Scientist: The site on this bacterial BolA family transcriptional regulator is largely a stretch of strands, where acids, a lysine and small alanines lie among backbone groups that can form hydrogen bonds. How does an antibody Fv satisfy such a polar surface while still shutting out water?

The target sequence is: MDPSKIEKLIKQGLPGCTVDVQTDGQGHYEALVISSEFVGLRSLRRHQLVYQTLDGLVGTDIHALALKTLTPEEQKAAD

The starting heavy and light chains are: VH: QVQLQQSDAELVKPGASVKISCKASGYTFTNSRIHWVKQKPEQGLEWIGYINPKNGGTKYNEKFKGKATLTADKSSSTAYMQLNSLTSEDSAVYFCKMGFSPYWGQGTTLTVSS VL: DIVMTQSQKFMSTSLGNRVSVTCKASQNINNYLAWFQQKPGQSPKTLIYSASNRFSGVPDRFTGSGSGTDFTLTINNVQSEDLAEYFCQQYSRSPYTFGGGTKLEIK

This is the structural model for those sequences.
Amino acid sequence: MDPSKIEKLIKQGLPGCTVDVQTDGQGHYEALVISSEFVGLRSLRRHQLVYQTLDGLVGTDIHALALKTLTPEEQKAAD
Amino acid sequence: QVQLQQSDAELVKPGASVKISCKASGYTFTNSRIHWVKQKPEQGLEWIGYINPKNGGTKYNEKFKGKATLTADKSSSTAYMQLNSLTSEDSAVYFCKMGFSPYWGQGTTLTVSS
Amino acid sequence: DIVMTQSQKFMSTSLGNRVSVTCKASQNINNYLAWFQQKPGQSPKTLIYSASNRFSGVPDRFTGSGSGTDFTLTINNVQSEDLAEYFCQQYSRSPYTFGGGTKLEIK
């Protein structure tokens, strides 16, 4: 699956987020998602929000998806 | 089949520069960051930085800023690392690897000898 | 920088045994941890991502566990081909630092 298609679905489900999706072409994907909606949420809840945007694709077209979920403030601190 | 083929071993003198290549095949080059890793004999691994071939964006370990310059050529599906002002401390094996994947290049041995 | 500590530099075991390689982060890295295997004379191979997820083709006798600061790679039913050095790496915060490595020897 084209990573830009995955990016589009995440952006539709989390408006205003920044997303970057990478793949090895072997069904393994990594998504970096930066959203203010993650403020006050632990990693598990943030990941659930991202998975909800991809309804039905994880486990079928997406064999493995690793998530890194940051708030905008967390991204600045990680720089 | 995914492959990262690195350029041959280099023997160079202190003060020189070298450019190591990492040619990618078997996947869409712009879909994965390329990371660079240094391994010295009997020492651990050090992350140098990455390049995103999609847009040319880079991130560096501060330790390697000024030492390493990462570039990518989409037309040849090749990532490059240039190392400047070489000293004996730069003697190591250098790997490229895909960001999120099991695939690593075979390594390029750099020997800096006076 | 986040320091990754693998307290055991060497481990020795027998075929069929279970061995655990530990990795400790100097601060919380959530699950942003990978495990690598490097066999003698070879380049590294990534085994585990997100602390516990195996890449395709990695035997299920390799399991990763932990979150936060304490992480473990467990090898069940050790095989002769598992003779290697094992490294952890955090990718939570740049620079993405590695542990010092643990060399597994098989008697």

Colleague: Every structure and effect here comes from computer prediction, not measurement. Numbering runs sequentially along each chain, without an antibody scheme. Each design is compared with the parent sequence, meaning the best so far.

Scientist: Take heavy Ser32→Asn, in CDR-H1. The serine only grazes target Gln22 and Thr23.

Colleague: It comes out ahead in the prediction and becomes the parent sequence. Asn32 lies against Gln22 and hydrogen-bonds to the Thr23 backbone. The longer amide probably reaches a strand that serine can hardly engage.

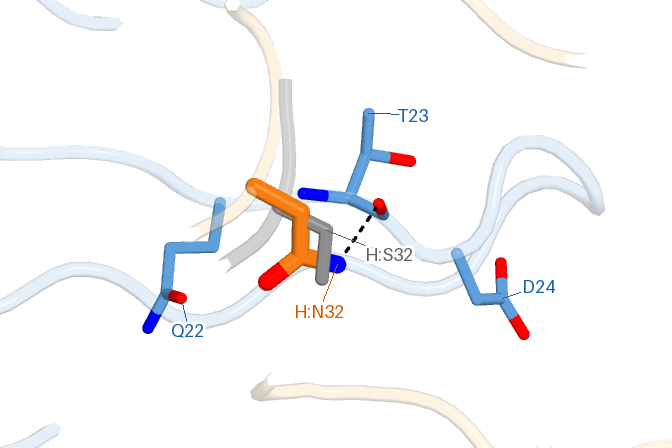
Heavy Ser32→Asn beside target Gln22, Thr23 and Asp24, with the old side chain gray, the new one orange and target residues blue. Dashes in these pictures mark polar contacts in a single prediction; the discussion ignores those that don't recur across predictions.

Scientist: What about heavy Arg33→Tyr with light Ser92→Leu? The arginine forms a salt bridge with target Asp20, rests on Gln22 and bonds to its backbone. The serine makes a backbone hydrogen bond with target Lys68.

Colleague: The pair outperforms in silico, so both swaps carry forward. Tyr33 hydrogen-bonds to Asp20 and covers both Asp20 and Gln22, while Leu92 keeps the Lys68 bond. Heavy Phe100 also gains a backbone bond with Gln22. Extra buried surface may compensate for the salt bridge, but neither swap can take the credit alone.

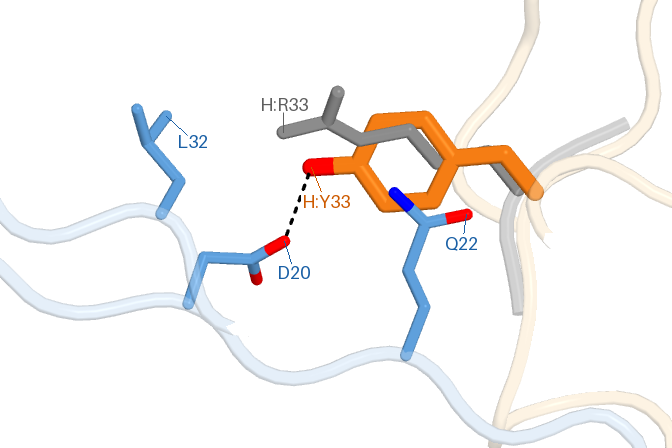
Heavy Arg33→Tyr with target Asp20, Gln22 and Leu32.

Scientist: Light Tyr49 is a framework residue that leans on target Ala66. How does Tyr49→Asn fare?

Colleague: That is computed to be unfavorable. Asn49 finds a hydrogen bond to target Glu30 but leaves Ala66, and heavy Phe100 and Ser101 each lose a contact. An exposed polar bond seems a poor trade for a ring over a nonpolar patch.

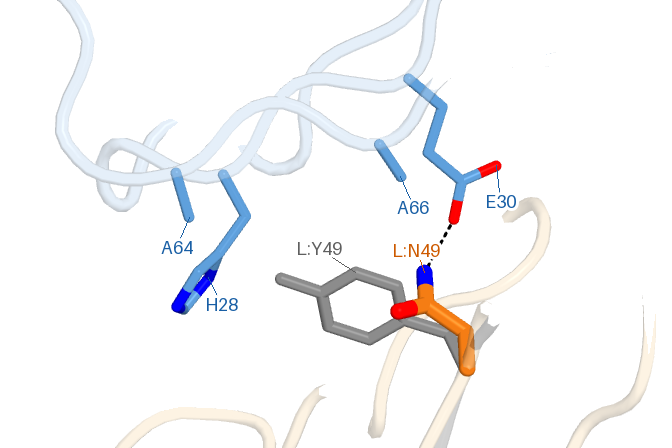
Light Tyr49→Asn near target His28, Glu30, Ala64 and Ala66.

Scientist: And light Leu33→Val, in CDR-L1, where the leucine has no lasting contact with the target?

Colleague: The prediction is essentially level, and leucine stays. Valine doesn't engage the target either, so a modest trim here presumably matters little.

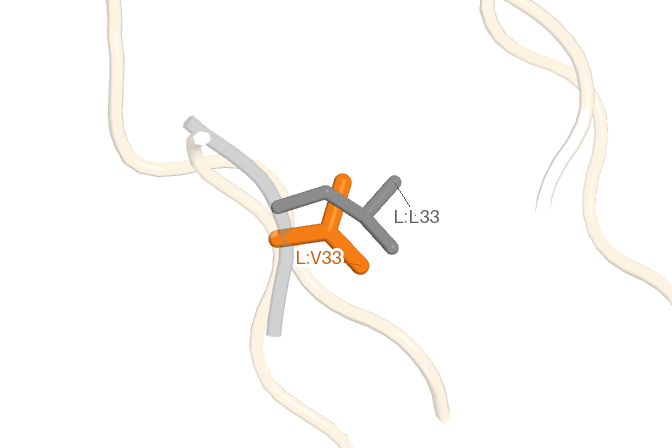
Light Leu33→Val, with no target residue close enough to draw.

Scientist: Heavy Tyr103, in CDR-H3, now just brushes target Gln26. What does Tyr103→Phe do?

Colleague: It is computed to be neutral and isn't kept. Phe103 settles against Gln26, but that loop contact apparently adds little, and the hydroxyl seems dispensable.

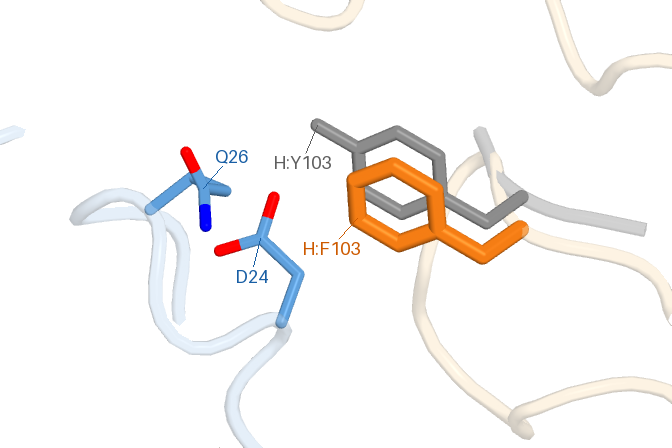
Heavy Tyr103→Phe beside target Asp24 and Gln26.

Scientist: In the same loop, heavy Ser101 sits against target Asp24. What happens with Ser101→Tyr?

Colleague: The design comes out far behind in the prediction. Tyr101 lies on target Glu30 and Ala66, which heavy Phe100 already touches, and Phe100 loses its hold on Gln22 and His28. The added ring probably crowds a well-placed neighbor.

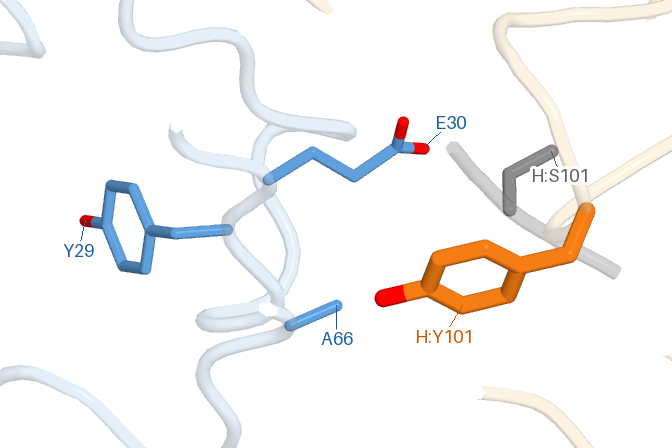
Heavy Ser101→Tyr near target Tyr29, Glu30 and Ala66, with the old binder laid onto the new pose.

Scientist: Consider heavy Asn32→Ser with light Tyr96→Arg. The asparagine engages target Gln22 and the Thr23 backbone, and the tyrosine only skims target Lys68.

Colleague: Together they underperform in silico. Ser32 hydrogen-bonds to Gln22 but gives up Thr23, and Arg96 finds no stable partner. The reversal fits the earlier preference for asparagine, though a positive charge near Lys68 could also contribute.

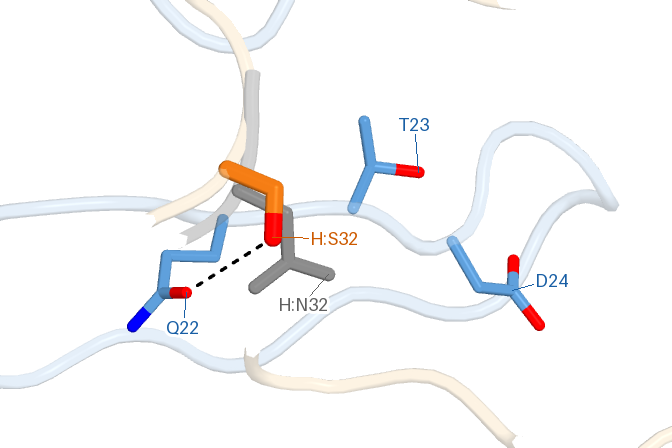
Heavy Asn32→Ser with target Gln22, Thr23 and Asp24.

Scientist: Light Ser56, in CDR-L2, hydrogen-bonds to target His28. Does Ser56→Arg change anything?

Colleague: It comes out about even in the prediction, so serine remains. Arg56 has a backbone hydrogen bond with His28, and its long charged side chain appears to offer nothing further.

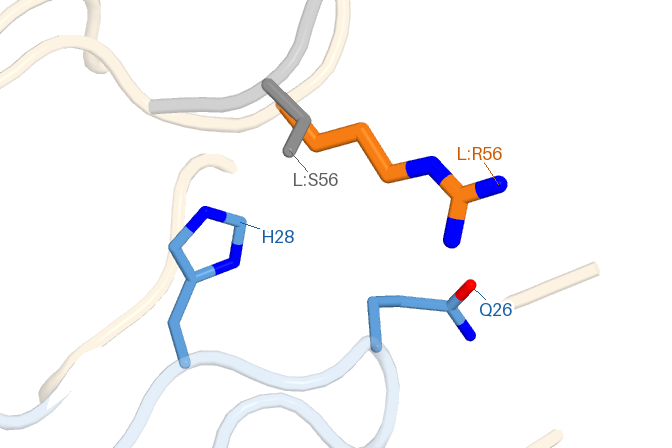
Light Ser56→Arg near target Gln26 and His28.

Scientist: Light Tyr32 lies along target Lys68 and hydrogen-bonds to the Thr69 backbone. How about Tyr32→Thr?

Colleague: This swap is computed to be unfavorable. Thr32 makes no sustained contact, and light Leu92 loses its backbone bond with Lys68 too. Threonine has a hydroxyl, but is likely too short to deliver it or to cover the lysine's carbon chain.

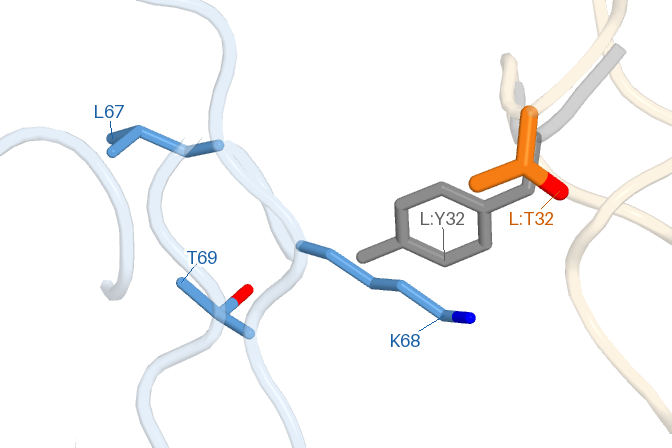
Light Tyr32→Thr opposite target Leu67, Lys68 and Thr69.

Scientist: What of light Phe55→Tyr? The phenylalanine rests against target His28.

Colleague: The two perform alike in silico, and the parent sequence stands. Tyr55 no longer holds steadily against His28, which suggests that this particular contact carries little weight.

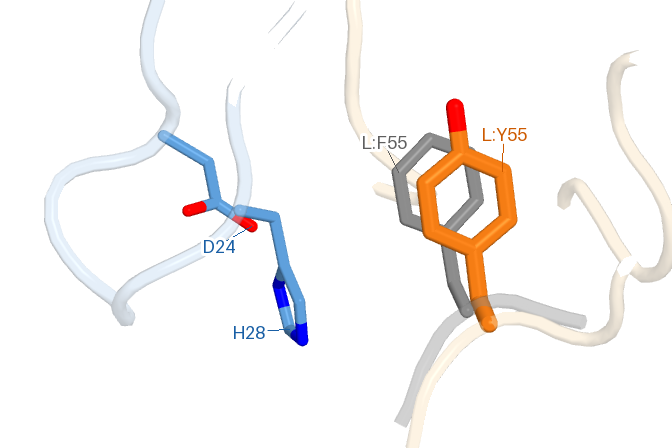
Light Phe55→Tyr near target Asp24 and His28.

Scientist: In CDR-L3, light Arg93 touches target Ala78, on the helix near the end of the chain. What does Arg93→Phe give?

Colleague: A design that comes out behind in the prediction. Phe93 still touches Ala78 but reaches nothing new, and light Ser56 loses its bond to target His28. The contacts don't clearly explain the drop.

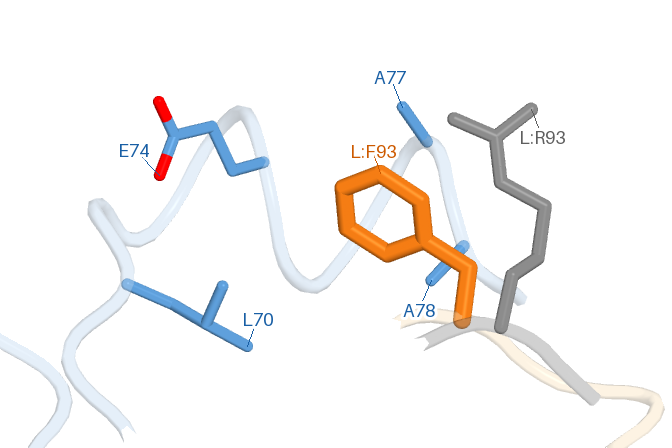
Light Arg93→Phe among target Leu70, Glu74, Ala77 and Ala78.

Scientist: Next door, light Leu92 has its backbone bond with target Lys68. How does Leu92→Asp do?

Colleague: Aspartate underperforms in silico. The backbone bond survives, but no salt bridge to Lys68 appears, and light Tyr32 shifts its hydrogen bond from the target's Thr69 backbone to Leu67. An unpaired charge near target Leu70 may be costly to shield from water.

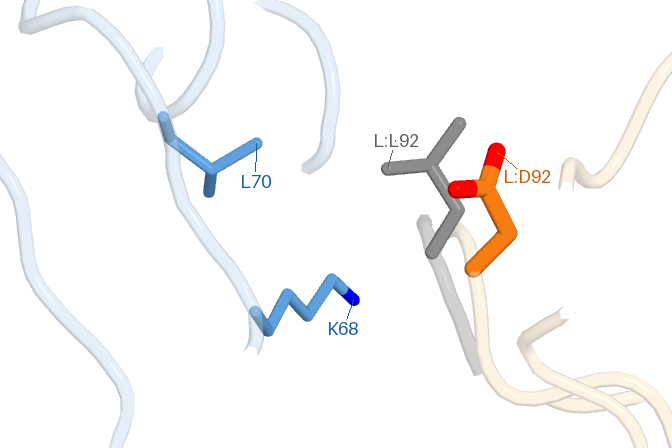
Light Leu92→Asp beside target Lys68 and Leu70.

Scientist: Suppose we take light Tyr32→Gln, replacing the ring that meets target Lys68 and bonds to the Thr69 backbone.

Colleague: The result is computed to be unfavorable. Gln32 still lies against Lys68, but the Thr69 bond is gone. A flexible amide apparently can't match the reach and rigidity of the phenol.

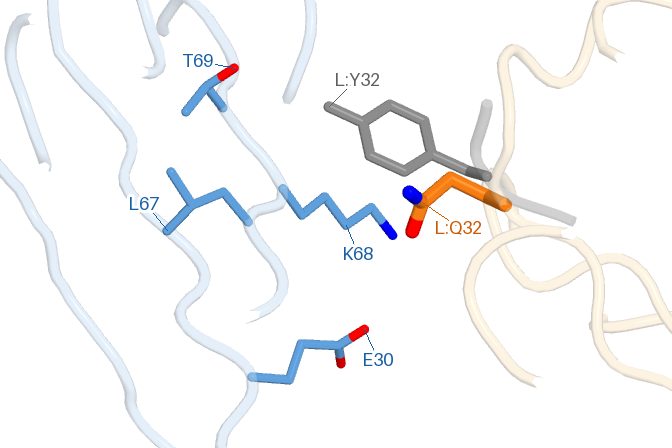
Light Tyr32→Gln with target Glu30, Leu67, Lys68 and Thr69.

Scientist: And light Tyr32→Leu together with light Leu92→Thr? Both old residues engage target Lys68, and the tyrosine also bonds to Thr69.

Colleague: This combination comes out behind in the prediction. Leu32 covers Lys68 but has no group to bond with Thr69. Thr92 loses the backbone bond and merely grazes Lys68 and target Ala78. The costs can't be separated, though every replacement for Tyr32 so far forfeits the Thr69 bond.

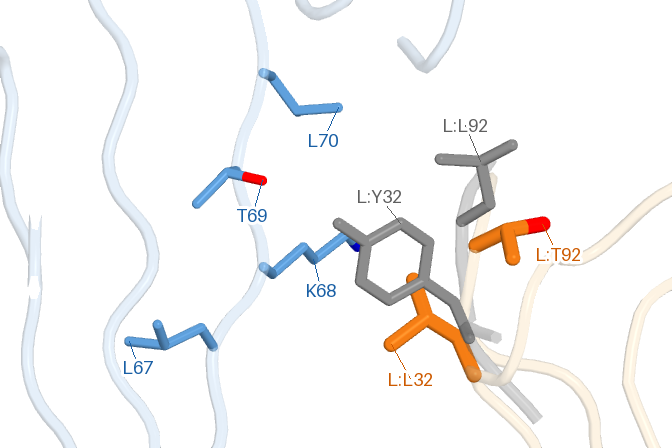
Light Tyr32→Leu and Leu92→Thr near target Leu67, Lys68, Thr69 and Leu70.

Scientist: What about light Arg93→Tyr, again starting from the arginine against target Ala78?

Colleague: It is computed to be favorable and joins the parent sequence. Tyr93 spans both Ala77 and Ala78, although light Ser56 and Leu92 lose their hydrogen bonds with the target. Broader coverage of the helix may be the gain. Since phenylalanine underperforms, a ring alone isn't enough; the hydroxyl may help position it or suit a water-exposed edge, but it shows no bond to the target.

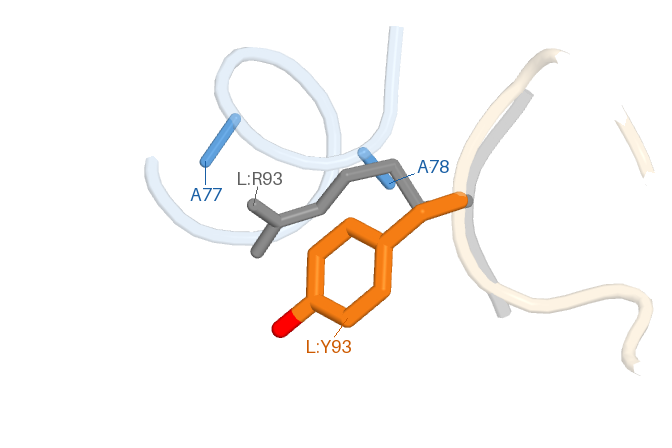
Light Arg93→Tyr beside target Ala77 and Ala78.

Scientist: Light Tyr91 makes a backbone hydrogen bond with target Lys68. How does Tyr91→Trp compare?

Colleague: It underperforms in silico. Trp91 keeps that bond and light Leu92 regains its own, but heavy Phe100 comes off target Gln22, and light Ser94 loses a backbone bond with target Ala78. The larger ring may disturb how both chains sit.

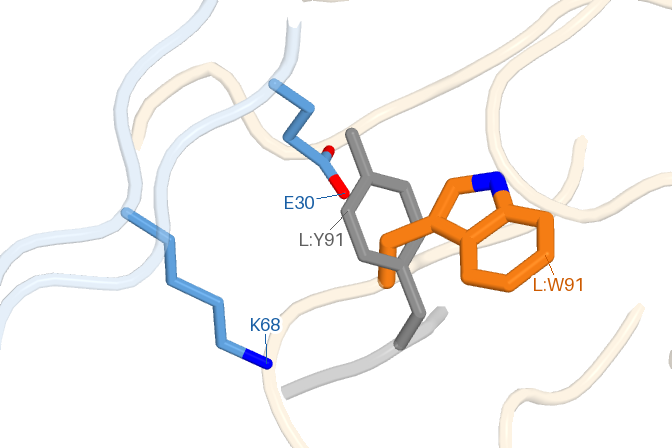
Light Tyr91→Trp near target Glu30 and Lys68.

Scientist: Light Leu92 now makes only glancing contact with target Lys68, Leu70 and Ala78. What follows from Leu92→Asn?

Colleague: It is computed to be strongly unfavorable. Asn92 makes the backbone bond with Lys68, yet light Tyr93 loses target Ala77, and light Tyr32 again trades Thr69 for Leu67. Aspartate causes that same shift, so leucine's nonpolar bulk may help seat its neighbors.

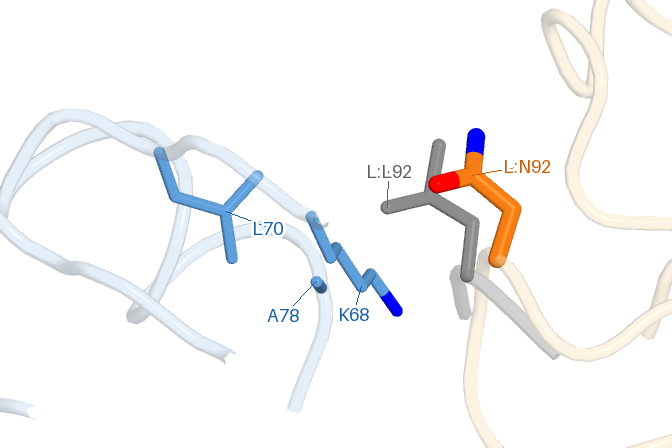
Light Leu92→Asn with target Lys68, Leu70 and Ala78.

Scientist: Take heavy Asn55→Asp with light Tyr91→Trp. The asparagine, in CDR-H2, has no regular target contact, and the tyrosine has its backbone bond with target Lys68.

Colleague: The prediction puts this design behind. Trp91 keeps the bond and presses against Lys68. Asp55 stays clear of the target, but neighboring heavy Lys54 loses its salt bridge with target Glu7, perhaps diverted by the new acid. Tryptophan underperforms by itself, so the aspartate's share is uncertain.

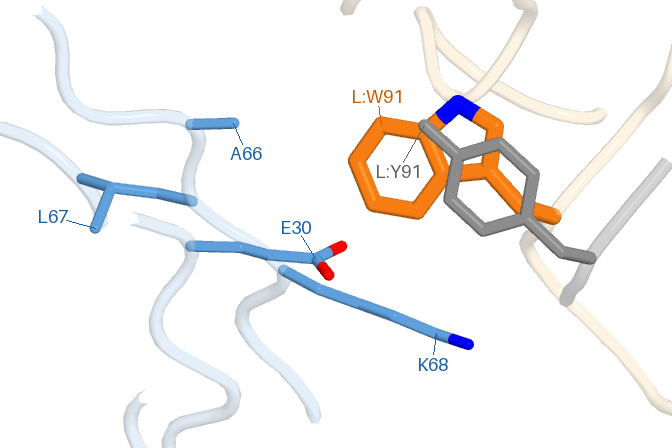
Light Tyr91→Trp with target Glu30, Ala66, Leu67 and Lys68.

Scientist: Which design is best overall?

Colleague: The one carrying heavy Ser32→Asn and Arg33→Tyr with light Ser92→Leu and Arg93→Tyr. It comes out far ahead of the start in the prediction, with a confidently modelled interface, though real binding is unknown.

Its sequences are: VH: QVQLQQSDAELVKPGASVKISCKASGYTFTNNYIHWVKQKPEQGLEWIGYINPKNGGTKYNEKFKGKATLTADKSSSTAYMQLNSLTSEDSAVYFCKMGFSPYWGQGTTLTVSS VL: DIVMTQSQKFMSTSLGNRVSVTCKASQNINNYLAWFQQKPGQSPKTLIYSASNRFSGVPDRFTGSGSGTDFTLTINNVQSEDLAEYFCQQYLYSPYTFGGGTKLEIK

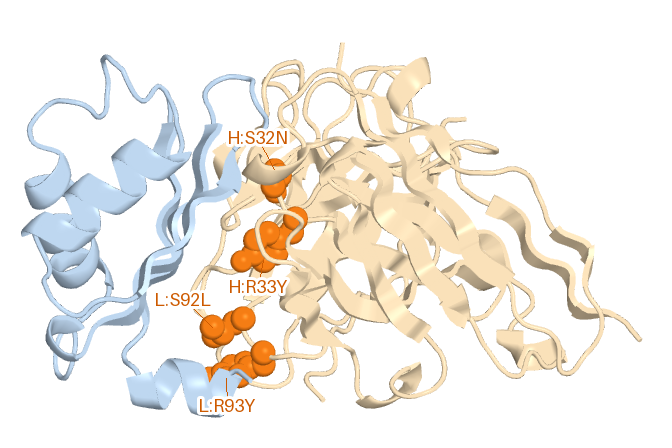
The whole final complex, with the target pale blue, the binder pale orange and side chains that differ from the start as orange spheres.

Scientist: So what does this target want from a binder?

Colleague: On the heavy chain, the predictions favor an amide at position 32 that reaches the target's Thr23 backbone, beside Asn31, which also bonds there. Tyr33 covers target Asp20 and Gln22, though its benefit is seen only together with light Leu92. Heavy Phe100 spreads across the target's strands and seems to need a small neighbor such as Ser101. Heavy Lys54 and Lys59 pair with target Glu7 and Asp79.

On the light chain, they favor tyrosines: Tyr32 for target Lys68 and the Thr69 backbone, Tyr49 over Ala66, Tyr91 beside Lys68, and Tyr93 across Ala77 and Ala78, with nonpolar Leu92 between the last two. Light positions 33, 55 and 56 and heavy 103 tolerate the swaps tried without gaining. The predictions argue against shrinking light Tyr32 or Tyr49, adding bulk at heavy 101 or light 91, placing aspartate or asparagine at light 92, and using phenylalanine at light 93. A new hydrogen bond is no guarantee of progress when it comes at the expense of good packing nearby.